User: The target is a STAS/SEC14 domain-containing protein from Aquimarina.

Target sequence: MIATYDLDFCHIQIYNDYLVVTMNEGITVVPEHQNIMPGLVEQHFKNKPFVYISNRIHSYSVNPTTHLKSSKIENLIGIAVVSDNTLQKNQTKIEKAFFSKAFEYFTTMEEALQWKDSMIKNHSH

Starting minibinder: SRRRRRKRARFERRVRLVLEYVEIEMFGDPGPVPDDQFEEFLEYLEENGMDYENFDEDEEDIEEIIEAAEEFLRSQQ

In silico complex, binder last:
């Protein structure tokens, strides 16, 4: 773990080729929450591919325009959602339709990290 | 035209997904939108000047559909 950030609406853990974002309970994720991303990308992921891991330990919803905004981040190559909640699984099907790059749902962080490794490896070449 | 038909189909797919999202937000129900409710919502959009011909799938257009869905679903209570 390279860095952590504790914001009003989420907690962020930064790693070399991915970040883990955990939204606070009761948050509706909107495009404005992505306003923090350009600074994080410039500081931690400049000129290299990375994966965003959404660690959904609380129930919340995502406004689909959020993912339209996320699609504009050039070196974000994929989003992984981690949840064992079937409501979250169904919600991510809606979200996937609004994200232009790889978007996958997993029930464990281990699976998400394996997928991230595959995404980074395949992108390198 | 064939281009117009493809644009309409894409618009309708996005509209259905937005309506599903708003139903989850307002009522917590993860179930799919019934076809008759979807058709009523499409009529509602058309009556309010929102149609597939001006739909660009950008953030502003999707937000307009979200707001319309909120109004539509509120009016059904």
């Amino acid at each position: 773990m390279i860095a952590t950030y504790d914001l009003d609406f989420c907690h962020i853990q930064i790693y070399n080729d991915y970040l883990v974002v955990t939204m606070n309970e009761g948050i509706t994720v909107v495009p404005e929450h992505q306003n923090i991303m350009p600074g994080l990308v410039e500081q931690h992921f400049k000129n290299k591919p990375f994966v965003y891991i959404s660690n959904r330990i609380h129930s919340y919803s995502v406004n689909p325009t959020t993912h339209l905004k996320s699609s504009k981040i050039e070196n974000l190559i994929g989003i992984a959602v981690v949840s064992d909640n079937t409501l979250q699984k169904n919600q991510t099907k809606i979200e996937k339709a609004f994200f232009s790059k790889a978007f996958e749902y997993f029930t464990t962080m281990e699976e998400a990290l394996q997928w991230k490794d595959s995404m980074i490896k395949n992108h390198s070449h | 035209s064939r281009r117009r038909r493809r644009k309409r189909a894409r618009f309708e797919r996005r509209v259905r997904l937005v309506l599903e999202y708003v139903e989850i937000e307002m009522f917590g129900d993860p179930g799919p939108v019934p076809d008759d409710q979807f058709e009523e919502f499409l009529e509602y959009l058309e009556e309010n000047g929102m149609d597939y011909e001006n739909f660009d799938e950008d953030e502003e257009d999707i937000e307009e559909i979200i707001e319309a869905a909120e109004e539509f679903l509120r009016s059904q209570q």

All structures and binding outcomes here are computed predictions, not measurements.

Binder I62 touches target T65, L68 and F98, and binder E63 hydrogen-bonds to target N63 and T65. True or false: I62M/E63R is predicted to bind less tightly than the starting sequence.

Expert: True. Both positions lose target T65, and binder R63 gives up the hydrogen bonds for a salt bridge with target E32. Binder E59 also leaves target L68 and nears E32, where repulsion may offset that bridge.

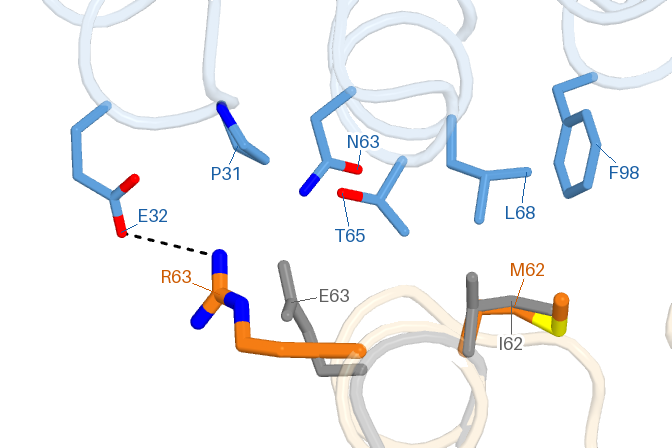
I62M/E63R near target P31, E32, N63, T65, L68 and F98, with old side chains gray, new ones orange and target residues blue. The close-ups each come from a single predicted structure, whose polar contacts are dashed; a bond that most other predictions lack is treated as absent in the text.

User: Binder L17 rests against target I94 and F98, and binder E25 hydrogen-bonds to target T28 and S61. Is L17M/E25N predicted to bind more strongly or weakly?

Expert: More weakly. Methionine adds target A97, but the shorter asparagine reaches only S61, and binder E59 loses target L68. The losses may outweigh the gain.

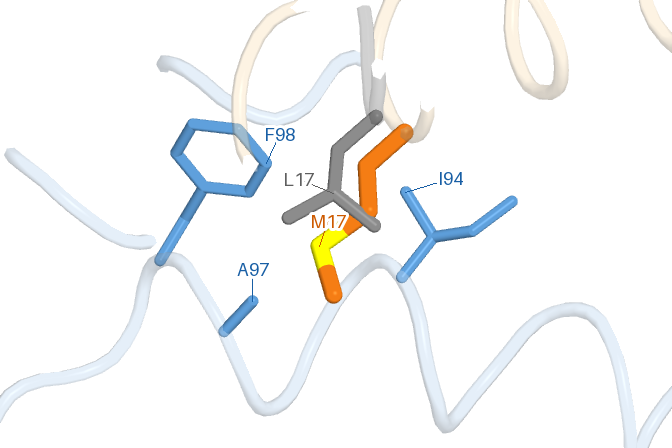
L17M beside target I94, A97 and F98.

User: Binder E63 bonds to target N63 and T65, and binder I66 touches target P64. What affinity change is expected for E63Y/I66L?

Expert: A large decrease. The mutant cannot be placed reliably on the target, so contacts offer no explanation.

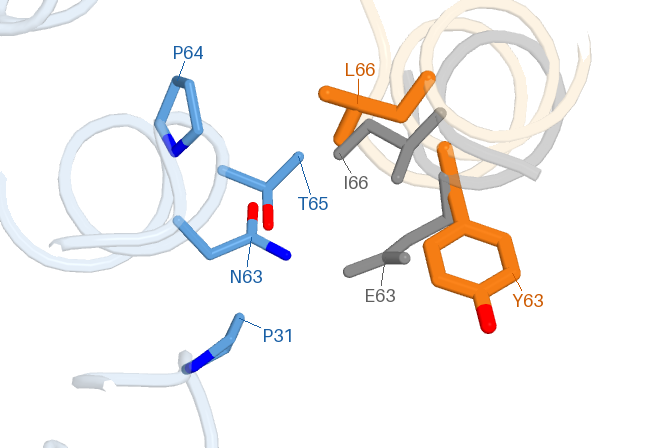
E63Y/I66L with target P31, N63, P64 and T65.

User: Binder Y44, in helix 2, makes no lasting target contact. Does Y44E help, hurt or leave predicted binding unchanged?

Expert: It helps, and this mutant becomes the parent sequence for the next comparison. Glutamate makes no lasting contact either. Binder R14 settles against target A97, but the contacts don't clearly explain the gain.

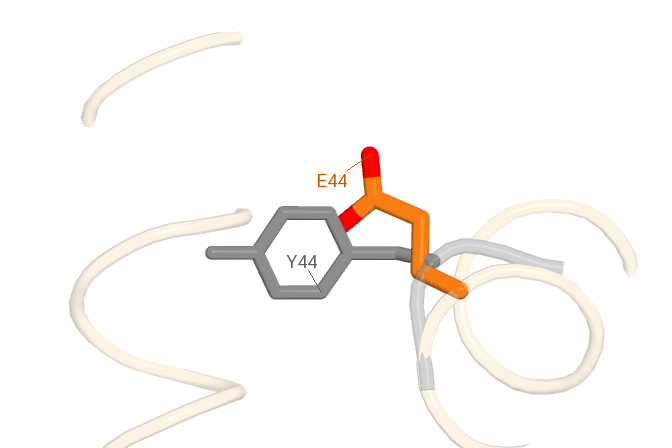
Y44E, with no target residue close enough to show.

User: Binder L17 and I62 both touch target F98. True or false: L17Y/I62L is predicted to bind less tightly than the parent sequence.

Expert: True, by a wide margin. No dependable bound arrangement emerges, leaving the cause unclear.

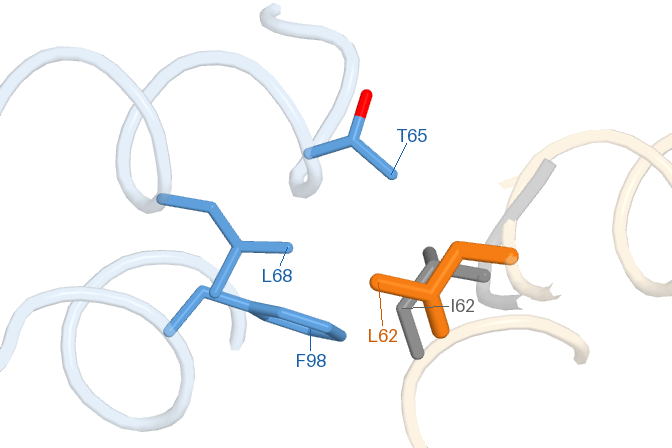
I62L beside target T65, L68 and F98.

User: In helix 3, binder I62 meets target T65, L68 and F98, and binder E63 bonds to target N63 and T65. Is I62V/E63Q a stronger or weaker predicted binder?

Expert: Stronger, and both mutations join the parent sequence. Valine keeps isoleucine's partners, glutamine retains the bond to target N63, and binder E59 gains a salt bridge with target K72. A smaller branched side chain may seat the helix better, though neither mutation is isolated.

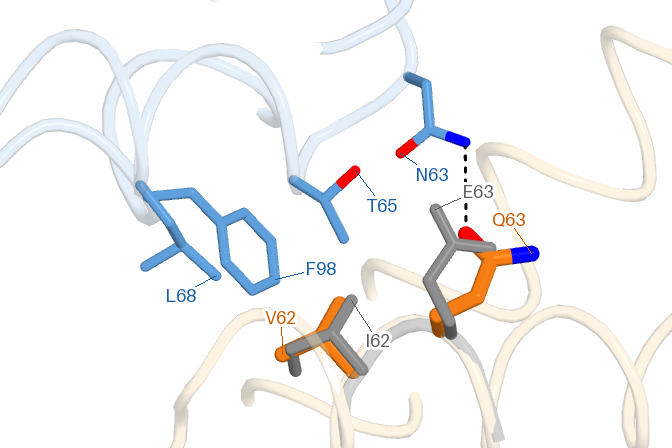
I62V/E63Q with target N63, T65, L68 and F98.

User: Binder L17 contacts target I94 and F98, while binder loop residue E57 grazes target L68, A97 and F98. How is affinity expected to change with L17D/E57K?

Expert: It falls steeply. Aspartate keeps only target F98, and lysine only brushes L68. Binder R14 and Y21 lose packing against target A97 and I94, respectively, despite contacts gained elsewhere. A charge on this nonpolar patch is probably costly.

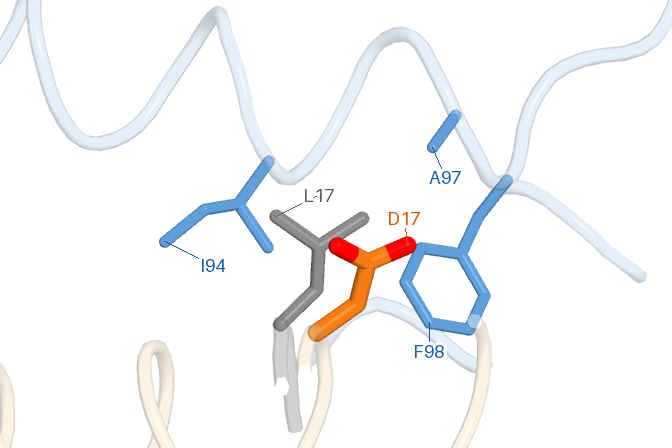
L17D near target I94, A97 and F98.

User: Binder I66 now only skims target N63, P64 and T65. Rate I66L for predicted binding: helps, hurts or neutral?

Expert: It hurts badly. Leucine loses target P64, and binder Q63 loses its bond to target N63, although binder V18 gains target F98. Isoleucine's shape may matter more than its light contact suggests.

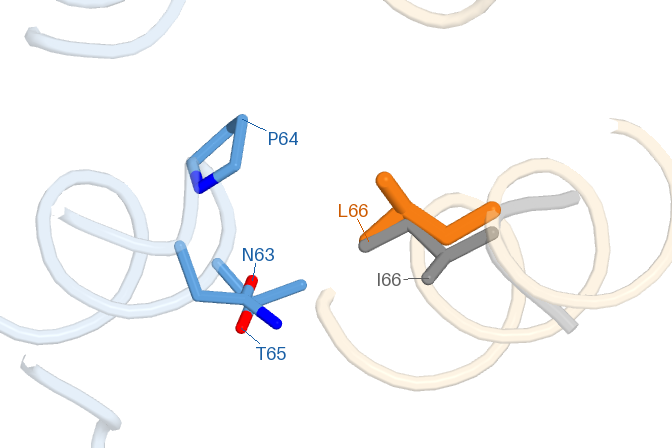
I66L beside target N63, P64 and T65.

User: True or false: I66E, replacing that same lightly touching isoleucine, lowers predicted affinity.

Expert: True, greatly. Glutamate hydrogen-bonds to target N63, but binder Q63 loses that bond and binder E59 loses its bridge to target K72. The new bond seems to displace better interactions.

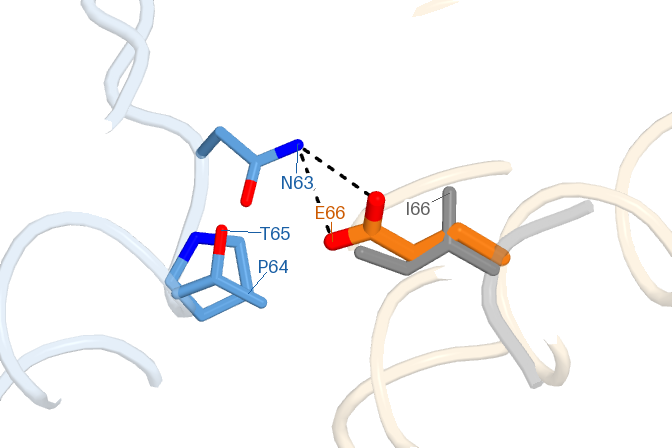
I66E with target N63, P64 and T65.

User: Binder R14 bonds to target A97's backbone and touches F98. Binder E59 meets target L68, K69 and K72. Is R14I/E59V predicted to be stronger or weaker?

Expert: Neither, it is about on par, and the parent sequence stays. Isoleucine keeps target F98, and valine touches T65. Binder R10 takes over the backbone bond, which may cushion the change.

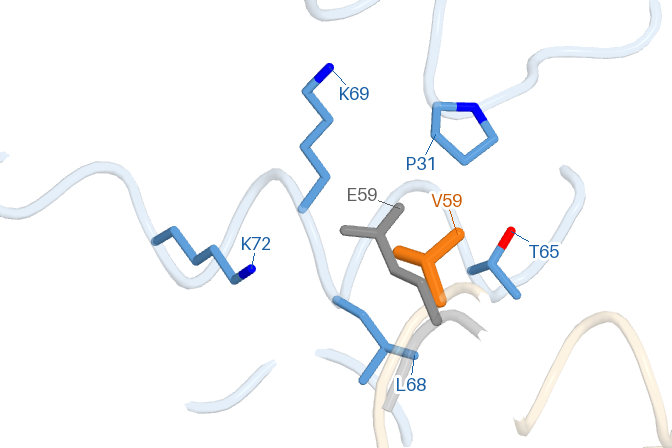
E59V among target P31, T65, L68, K69 and K72.

User: Binder E20, in helix 1, brushes target I94. What is the expected affinity change for E20K?

Expert: None to speak of, so it isn't kept. Lysine lies against target I94, and binder V18 and I66 engage target F98 and P64, respectively. Added contacts alone evidently don't ensure a gain.

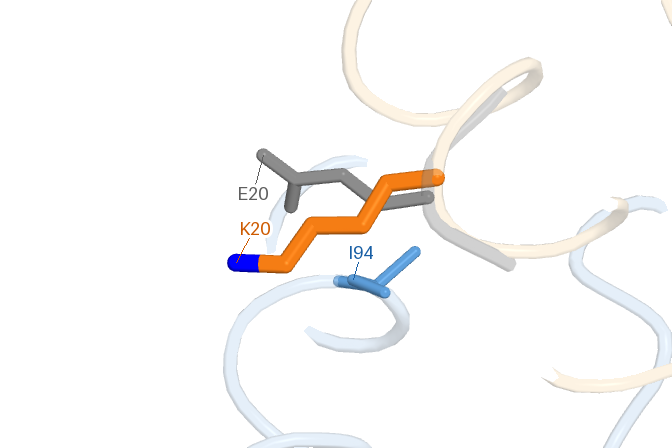
E20K beside target I94.

User: Binder L17 sits on target I94 and F98, and binder I66 skims target N63, P64 and T65. Is L17I/I66M helpful, harmful or neutral for modelled binding?

Expert: Very harmful. The binder's placement is too uncertain to interpret, and either mutation could be responsible.

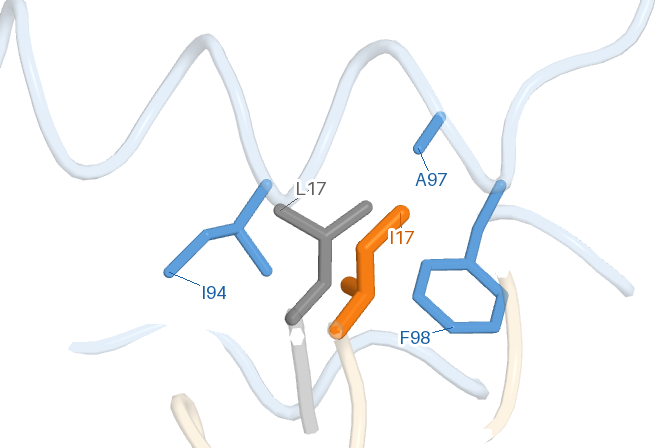
L17I near target I94, A97 and F98.

User: Binder loop residue D58 grazes target L68, and binder I66 lightly meets target N63, P64 and T65. True or false: D58R/I66V weakens predicted binding.

Expert: True, substantially. Arginine still grazes target L68, while valine brushes only N63. Valine may be too short, though the loop's charge reversal could also contribute.

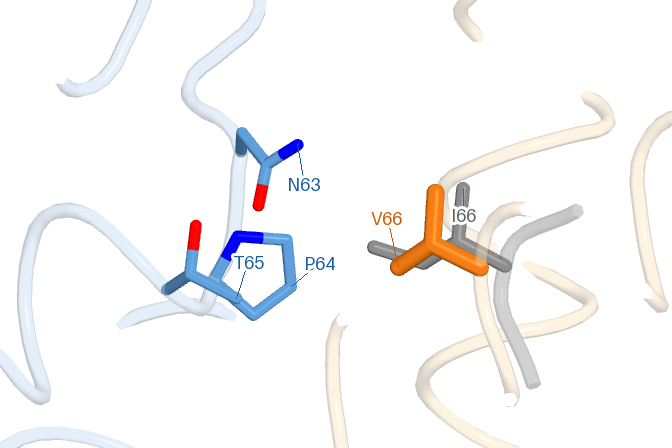
I66V with target N63, P64 and T65.

User: Binder E20 just reaches target I94, and binder D61, in helix 3, has no consistent target contact. Is E20Y/D61T expected to bind more strongly or weakly?

Expert: More strongly, and both enter the parent sequence. Tyrosine rests on target I94, while threonine stays unengaged. Binder D29 gains a hydrogen bond to target N90, and binder I66 closes on target P64. The ring plausibly covers nonpolar surface, but D61T may share the credit.

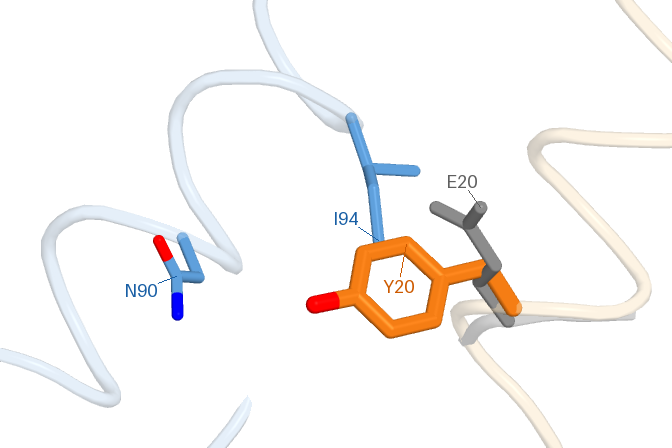
E20Y beside target N90 and I94.

User: Binder L17 now contacts just target I94. Rate L17A: is it predicted to help, hurt or be neutral?

Expert: It hurts severely. Alanine still touches target I94, and binder Y20 gains target N90, but binder D29 and Q63 lose their hydrogen bonds. Alanine probably cannot reproduce leucine's fit.

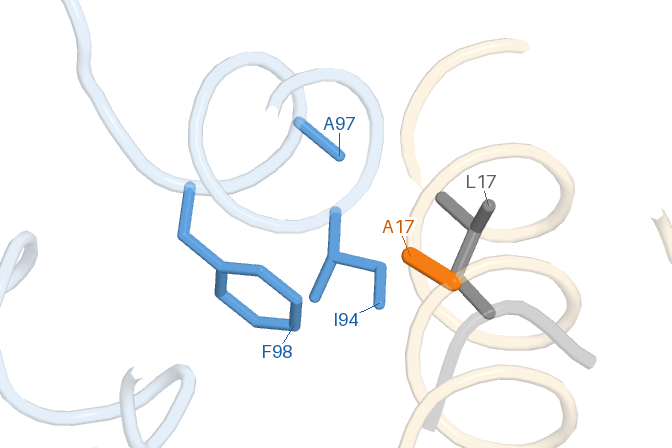
L17A near target I94, A97 and F98.

User: Along helix 1, binder L17 touches target I94 and binder I24 touches target Q91. What affinity change is expected for L17A/I24L?

Expert: A large decrease. Alanine contacts target I94 and F98, the new leucine shifts to target L87, and binder D29 loses its bond to target N90. L17A alone could account for the drop, so I24L's effect is uncertain.

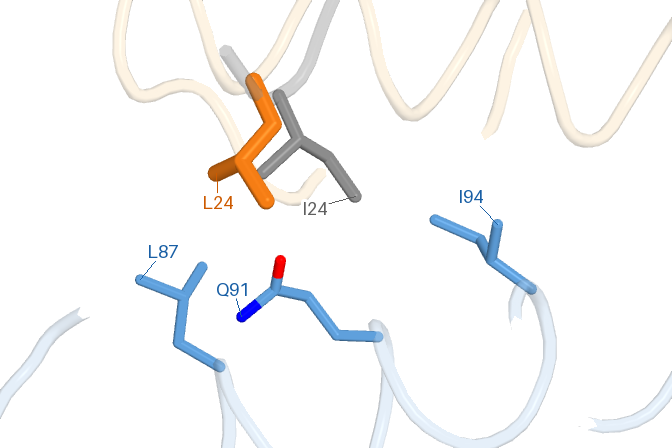
I24L with target L87, Q91 and I94.

User: Which design is best overall?

Expert: E20Y/Y44E/D61T/I62V/E63Q, which has a confidently modelled interface and is predicted to bind far better than the start.

Final sequence: SRRRRRKRARFERRVRLVLYYVEIEMFGDPGPVPDDQFEEFLEELEENGMDYENFDEDEETVQEIIEAAEEFLRSQQ

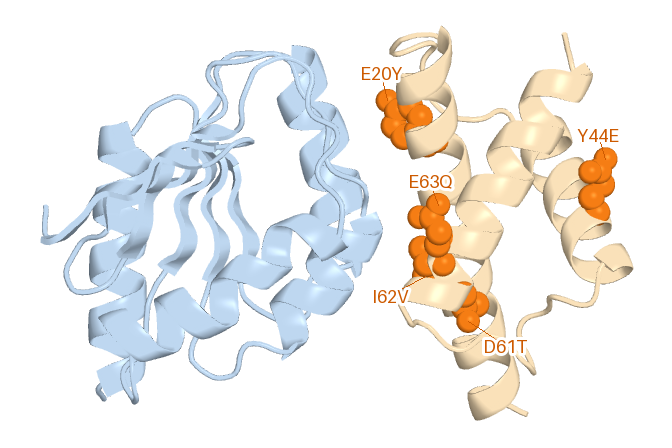
The final complex, with the target pale blue, the binder pale orange and side chains that differ from the start as orange spheres.

User: What does this target want from a binder?

Expert: The predictions favor nonpolar and aromatic side chains around target I94, supplied by binder L17, Y20 and Y21. In helix 3, they favor compact V62 against target T65, L68 and F98, and isoleucine specifically at binder position 66, beside target P64. Polar binder residues R14, E25, D29 and Q63 add hydrogen bonds to target A97, S61, N90 and N63, respectively, although binder R14 and E59 appear replaceable together. Glutamate at binder position 44 is favored without an evident contact.

The main thing to avoid is replacing binder L17 or I66: every mutant that changes either, even conservatively, has weaker predicted binding.